# Side-chain swaps in a nanobody against a stress responsive A/B barrel protein

The target was a stress responsive A/B barrel domain protein from Eubacteriales, possibly one domain of a longer chain.

Target sequence: MYPLFGIINIEITLRGDVKVIKHIILWNFQEGKGSEEDKLKIKNELEGLKDKIPGIIKIEVVTTPIAGSNADIMLNSTFESIEDLNNYQVHEEHIKVAEFVRSITCNRMCMDFFSVDD

Starting nanobody sequence: QVQLVESGGGLVQPGGSLRLSCAASGFEFRRSYMNWVRQPPGKGLEWVSGIAPFLGYTTYADSVEGRFTIIRDNDKKMVYLQMTSLKTEDTAVYYCARELDIGISNDLDNLEVEGQGTQVTVSS

In silico complex, binder last:
């Protein structure tokens, strides 16, 4: 039913491809939220997780969508493996930051996928 | 094995108060969002309140905001629901639940309800 970490990692390694895991999240701000102060705090706290949690290759928060966008904020992150992503998701430092993000955001959409571009 | 054991329900008059308790075991309680849901007579489940694990942010359904308070005790692995100014429409079986996926607290599909619940009856 659900993939095993070791099986997925072994398959990627045996094929000779270097694949990473992309973890992309989009949100809107709740009504009355999303001040410049809110944006800066979300960006700093999420991006700061790179120094606190192992296995993050890249982590960037975009708070400046161009016209026509219907999302207000994006997390664009890259992990070494599915195991690293899973450990990140349950890490205490991540959960603390997620509590704050959840308190001012809504309409969360998440896409996790394998990528060969890095 | 996840276990959630609710208690503290009873019969109370309108305007009264009750405090519900939930004893949790079998999962990482300190890392889990915890919630109360209820099932009124002849209706499906509805979400009541939620509480975050670390910073303690709380959320409430509009129908109970200002009257109910959710509380957690991580050392004892307990969740409480302090109910005041009870109304007849608060009559329901109350369950505590943990979230399966971080970030979606009031989606009933994302809540794990494991206990038998505790009956609250508000009647003259």
């Amino acid at each position: 039913m659900y993939p095993l970490f070791g099986i997925i990692n072994i398959e990627i390694t045996l094929r000779g491809d270097v694949k990473v895991i992309k973890h992309i999240i989009l949100w809107n701000f709740q009504e009355g939220k999303g001040s410049e102060e809110d944006k800066l705090k979300i960006k700093n706290e999420l991006e700061g997780l790179k120094d606190k949690i192992p296995g993050i290759i890249k982590i960037e928060v975009v708070t400046t969508p161009i016209a026509g966008s219907n999302a207000d904020i994006m997390l664009n992150s890259t992990f070494e493996s599915i195991e690293d992503l899973n450990n990140y998701q349950v890490h205490e430092e991540h959960i603390k930051v997620a509590e704050f993000v959840r308190s001012i955001t809504c309409n969360r959409m998440c896409m996790d996928f394998f990528s060969v571009d890095d | 094995q996840v276990q959630l054991v609710e208690s503290g329900g009873g019969l109370v008059q309108p305007g009264g108060s009750l405090r519900l308790s939930c004893a949790a075991s079998g999962f990482e309680f300190r890392r889990s969002y915890m919630n109360w849901v209820r099932q009124p007579p002849g209706k499906g489940l509805e979400w009541v309140s939620g509480i975050a694990p670390f910073l303690g942010y709380t959320t409430y359904a509009d129908s109970v905001e200002g009257r109910f308070t959710i509380i957690r005790d991580n050392d004892k692995k307990m969740v409480y629901l302090q109910m005041t100014s009870l109304k007849t429409e608060d009559t329901a079986v109350y369950y505590c639940a943990r979230e399966l996926d971080i970030g979606i607290s009031n989606d009933l599909d994302n809540l794990e309800v494991e206990g038998q619940g505790t009956q609250v009856t508000v009647s003259s």

The site was largely helical, running from target Gln89 to Ser103, with Arg108 on a loop nearby. It combined the hydrophobic Ile95 with charged residues such as Glu92, Lys96, Glu99 and Arg102. Residues are numbered sequentially along each chain, not by an antibody scheme, and both chains have a Glu99.

All structures and outcomes here were computed by structure prediction, and binding was never measured. Each variant was built on and compared with the baseline, the best design up to that point.

## Gly56 to Asp and Leu100 to Arg

Swapping binder Gly56 to Asp and Leu100 to Arg put the variant far behind in the prediction. The Gly56 backbone had hydrogen-bonded to target Glu99, while Leu100 had no consistent partner. The variant could not be placed reliably on the target. An aspartate might repel that glutamate, but either swap could have been responsible, and neither was kept.

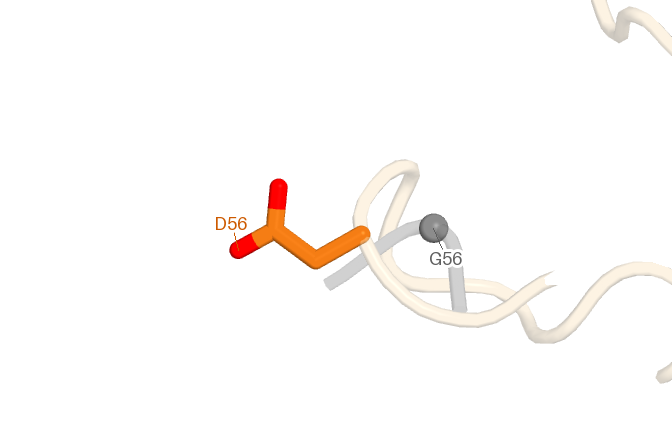
Gly56 to Asp overlaid on the baseline pose, with the old residue gray and the new orange; target residues, blue in other close-ups, are too distant to appear. Throughout, dashed lines are the polar contacts of just the one model drawn; a bond that most other predictions lack is treated as absent in the text.

## Pro53 to Tyr and Gly56 to Thr

With binder Pro53 changed to Tyr and Gly56 to Thr, predicted affinity decreased sharply. Both original residues had touched target Glu99, and their replacements left the binding mode uncertain. Proline and glycine often shape tight turns, so the pair of swaps may have distorted this loop, CDR2. The baseline stood.

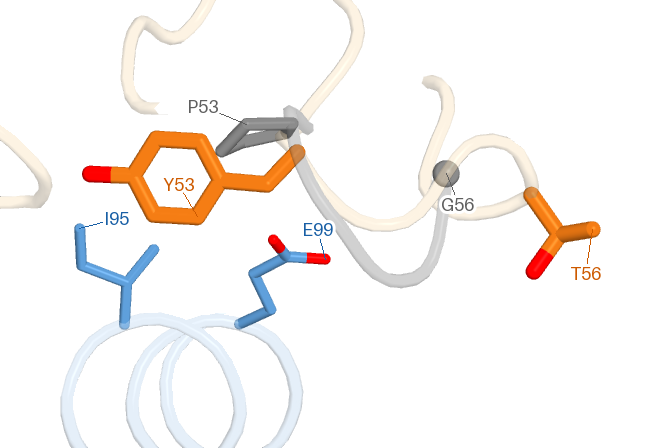
Pro53 to Tyr and Gly56 to Thr overlaid on the baseline pose, beside target Ile95 and Glu99.

## Pro53 to Arg and Glu99 to Trp

The variant combining binder Pro53 to Arg and Glu99 to Trp ranked far worse and was dropped. It removed both the proline resting against target Glu99 and the acid that formed a salt bridge with target Arg102. No convincing complex emerged, and the two effects could not be separated.

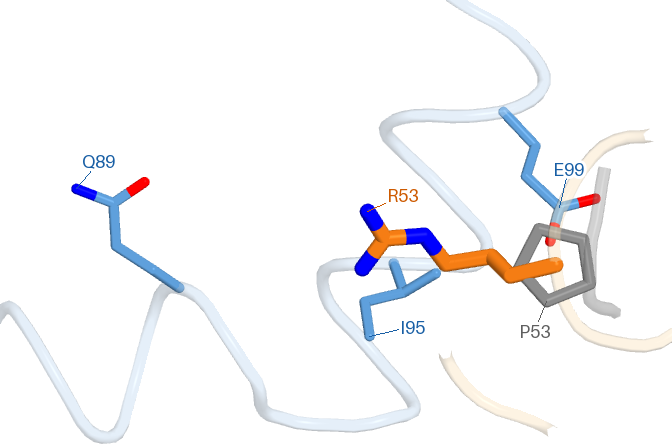
Pro53 to Arg overlaid on the baseline pose, with target Gln89, Ile95 and Glu99.

## Ser105 to Gln

Changing binder Ser105 to Gln left predicted affinity about the same. Serine had only grazed target Arg102, whereas the longer glutamine lay against it. The added contact brought no evident benefit, so serine stayed.

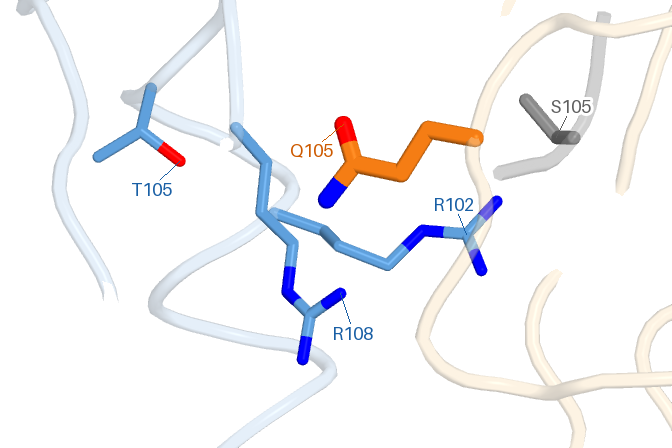
Ser105 to Gln, with the earlier binder overlaid on the new pose, near target Arg102, Thr105 and Arg108.

## Arg31 to Leu

The swap of binder Arg31 to Leu was predicted to boost binding. Arginine had contacted target Ile95 and hydrogen-bonded to the backbone of target Val90. Leucine gave up that bond and settled against target Glu92 and Ile95, while binder Arg30 gained a salt bridge to Glu92.

A compact hydrophobic side chain plausibly suited this patch and let its neighbor reach the acid. That apparently outweighed looser packing of binder Pro53 on target Glu99 and of binder Tyr57 on target Phe100. The variant became the baseline.

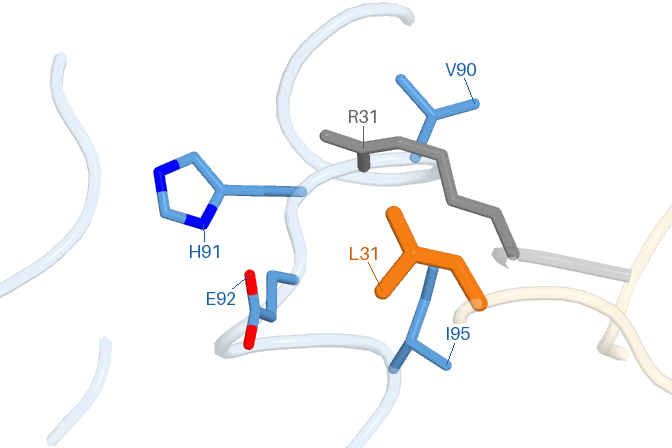
Arg31 to Leu, with target Val90, His91, Glu92 and Ile95.

## Phe54 to Asn

Binder Phe54 to Asn was expected to reduce affinity greatly. The ring had lain across target Glu92, Ile95 and Lys96, and its backbone had hydrogen-bonded to target Glu99. With asparagine, the nanobody found no dependable position. A small polar amide probably could not cover the surface formed by the isoleucine and the carbon stems of its charged neighbors. Phenylalanine was retained.

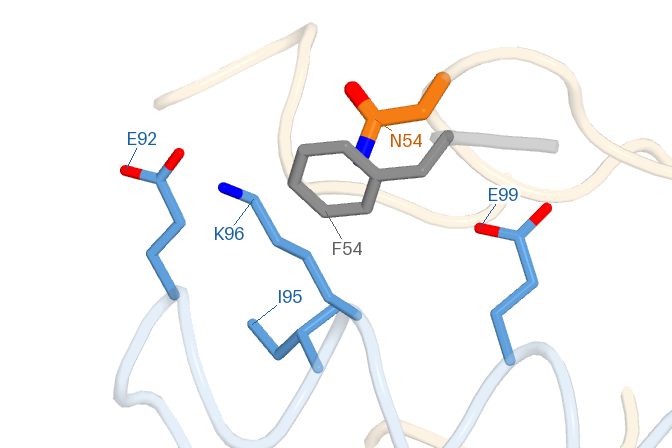
Phe54 to Asn overlaid on the baseline pose, among target Glu92, Ile95, Lys96 and Glu99.

## Pro53 to Phe

On its own, binder Pro53 to Phe came out far behind in the prediction and was discarded. Proline by now only brushed target Ile95 and Glu99, yet replacing it left no well-defined complex. Its value therefore seemed to lie in loop shape or small size, consistent with the variants that carried bulky tyrosine or arginine here.

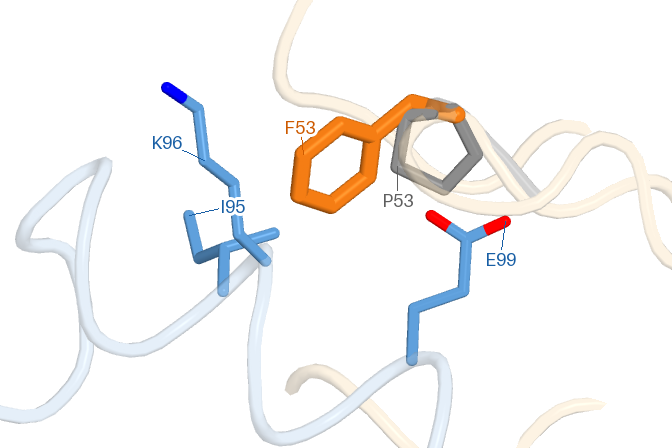
Pro53 to Phe overlaid on the baseline pose, near target Ile95, Lys96 and Glu99.

## Phe54 to Arg

Predicted affinity decreased steeply when binder Phe54 was swapped to Arg. Although arginine could in principle pair with target Glu92 or Glu99, no reliable arrangement replaced the ring's contacts. As with asparagine, the likely cost was lost hydrophobic cover over target Ile95, perhaps compounded by repulsion from target Lys96. The baseline was unchanged.

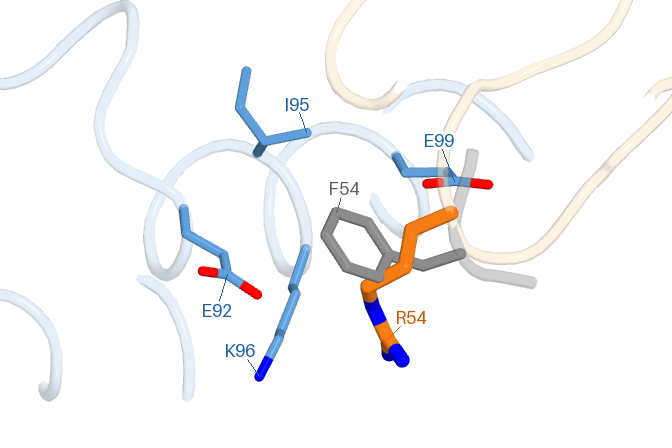
Phe54 to Arg, with target Glu92, Ile95, Lys96 and Glu99.

## Ser105 to Ala

Binder Ser105 to Ala ranked about level with the baseline and was not adopted. Both residues made only glancing contact with target Arg102, suggesting that the serine hydroxyl contributed little.

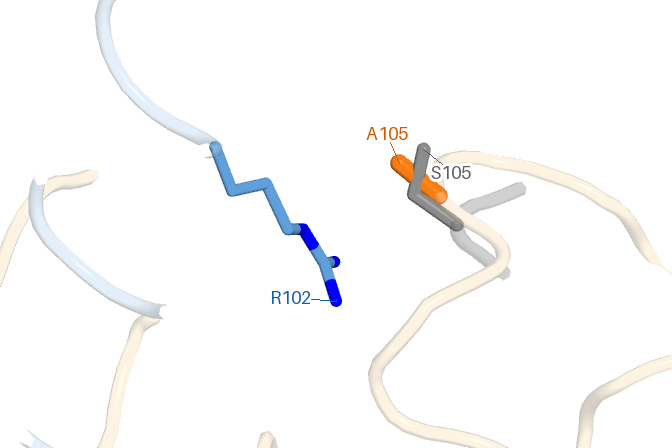
Ser105 to Ala beside target Arg102.

## Tyr33 to Phe

Swapping binder Tyr33 to Phe was expected to enhance affinity. Both rings rested on target Glu99 and Arg102, so the contacts did not explain the gain. One possibility is that the tyrosine hydroxyl had been shielded from water without gaining a good partner. Phe33 was carried forward.

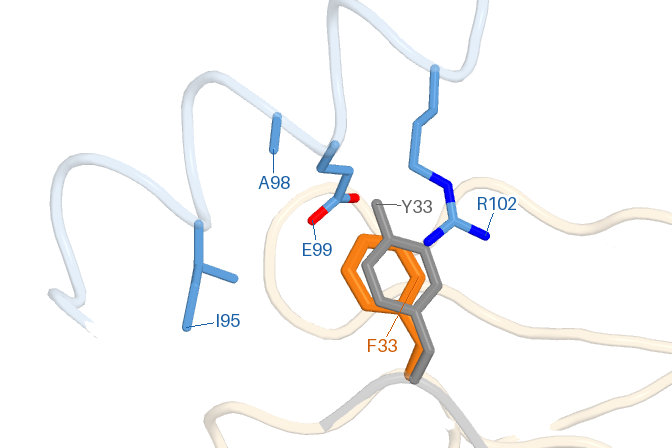
Tyr33 to Phe, with target Ile95, Ala98, Glu99 and Arg102.

## Ser105 to Gly

The variant with binder Ser105 changed to Gly came out ahead in the prediction and became the baseline. Contact with target Arg102 remained marginal and offered no explanation. Since glutamine and alanine had both been neutral, the benefit may have come from backbone angles that glycine adopts more readily than other residues.

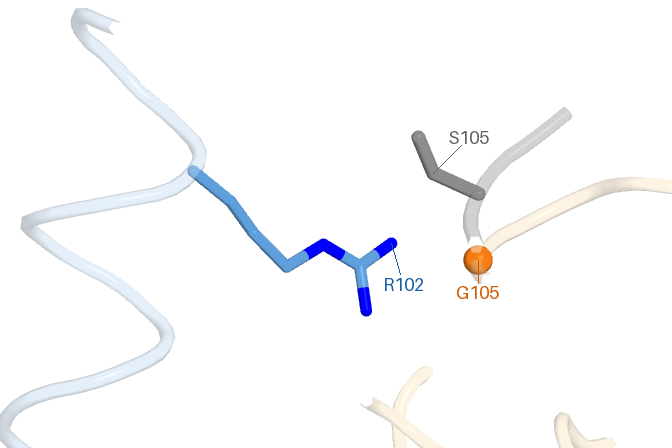
Ser105 to Gly beside target Arg102.

## Ala52 to Ser and Asp101 to Asn

Predicted affinity increased when binder Ala52 to Ser was paired with Asp101 to Asn. Serine kept alanine's packing against target Glu99 and added a hydrogen bond to it, while the backbone of binder Gly56 lost its own bond to that residue. Binder position 101 had no lasting contact before or after.

A hydroxyl suits a carboxylate, but removing a negative charge could also have mattered, so neither swap can take sole credit. Both were kept.

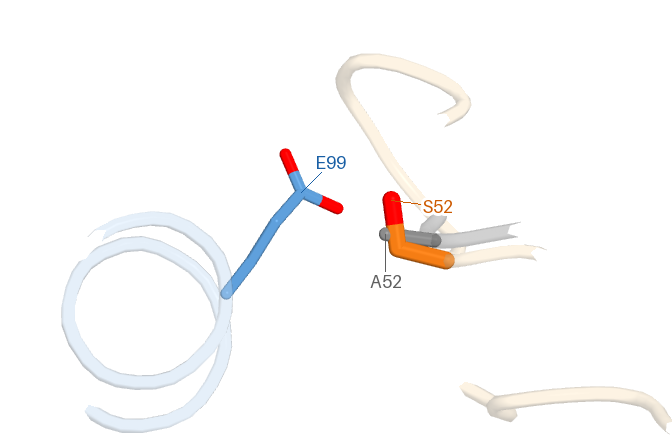
Ala52 to Ser beside target Glu99.

## Arg30 to Lys and Gly103 to Tyr

Together, binder Arg30 to Lys and Gly103 to Tyr were predicted to diminish binding. Despite its positive charge, lysine did not maintain the salt bridge to target Glu92. Tyrosine replaced glycine's backbone hydrogen bond to target Arg108 with packing against target Gln89, His94 and Arg108 and a hydrogen bond to His94. Meanwhile, binder Ile102 lost its hold on target Ile95. Neither swap was retained.

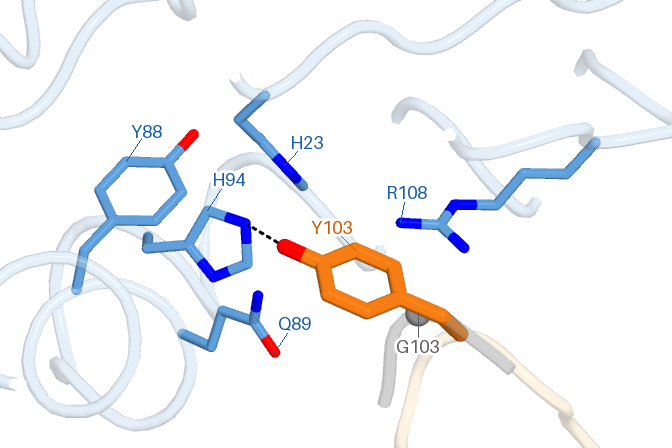
Gly103 to Tyr, with target His23, Tyr88, Gln89, His94 and Arg108.

## Gly103 to Tyr

Binder Gly103 to Tyr alone also ranked worse, so the lysine was not needed for a decline. The tyrosine made the same new contacts, and again the backbone bond to target Arg108 and the packing of binder Ile102 on target Ile95 disappeared. The ring probably gained its contacts by shifting this loop, CDR3, away from more useful ones. Glycine stayed.

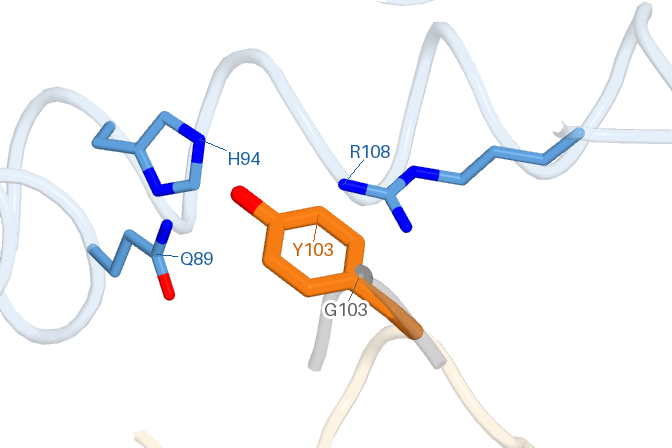
Gly103 to Tyr, with target Gln89, His94 and Arg108.

## Ile104 to Gly

Changing binder Ile104 to Gly made no appreciable difference to predicted affinity. A faint contact with target Arg108 vanished, while binder Ile102 picked up target Ala98. These changes may have been minor or may have cancelled out, and the baseline kept isoleucine.

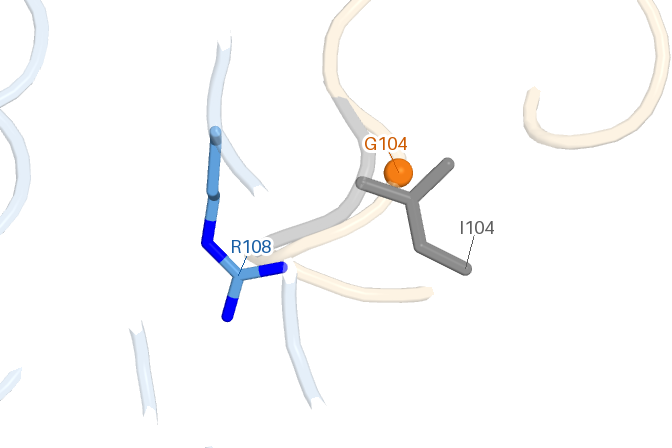
Ile104 to Gly near target Arg108.

## Leu31 to Arg and Phe54 to Gln

Returning binder Leu31 to Arg while swapping Phe54 to Gln was predicted to diminish binding greatly. Arg31 contacted target Ile95 and formed a salt bridge with target Glu92, leucine's former packing partner, but binder Arg30 lost its own bridge. Gln54 preserved the backbone bond to target Glu99 but none of the ring's packing, although binder Pro53 again lay against that glutamate.

The single swaps at position 54 suggest that losing the ring accounted for much of the decline, though this pair did not isolate it. Neither swap was kept.

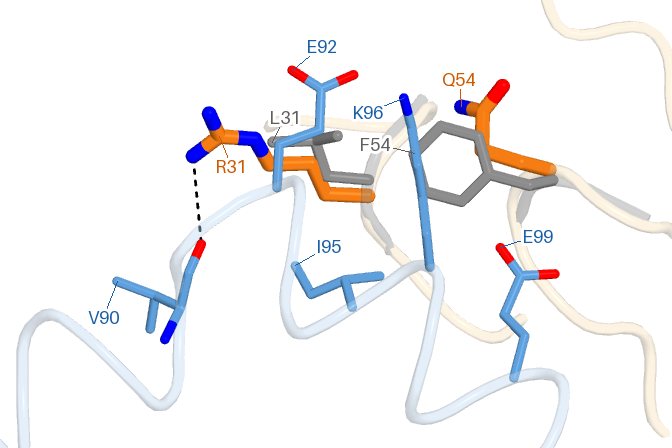
Leu31 to Arg and Phe54 to Gln, with target Val90, Glu92, Ile95, Lys96 and Glu99.

## The resulting design

The best design carried Arg31 to Leu, Tyr33 to Phe, Ala52 to Ser, Asp101 to Asn and Ser105 to Gly. It ranked far better than the starting nanobody, and its interface was predicted with confidence.

Final sequence: QVQLVESGGGLVQPGGSLRLSCAASGFEFRLSFMNWVRQPPGKGLEWVSGISPFLGYTTYADSVEGRFTIIRDNDKKMVYLQMTSLKTEDTAVYYCARELNIGIGNDLDNLEVEGQGTQVTVSS

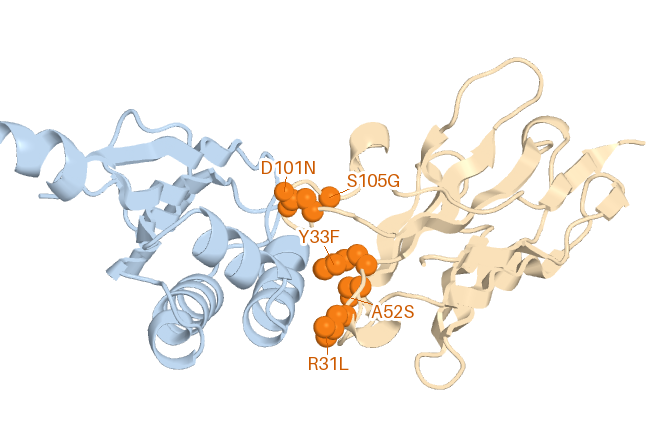
The whole final complex, with the target pale blue, the binder pale orange and the side chains that differ from the start as orange spheres.

## What this target wants from a binder

The predictions favor hydrophobic cover on and around target Ile95, supplied by the ring of binder Phe54 and by Ile102, with Leu31 alongside on target Glu92. Polar partners surround this patch. Binder Arg30 pairs with target Glu92, and binder Glu99 with target Arg102. Target Glu99 takes hydrogen bonds from binder Ser52 and the backbones of Phe54 and Leu55, and is flanked by binder Tyr57 and Phe33, where phenylalanine is preferred to tyrosine.

In the binder's loops, the predictions favor proline at 53 and glycine at 103 and 105. Keeping binder Gly56, Glu99 and Leu100 is prudent, although they were changed only in pairs of swaps. The predictions argue against polar or charged side chains at 54, bulky ones at 53, arginine at 31, and tyrosine at 103, even though it touches more of the target.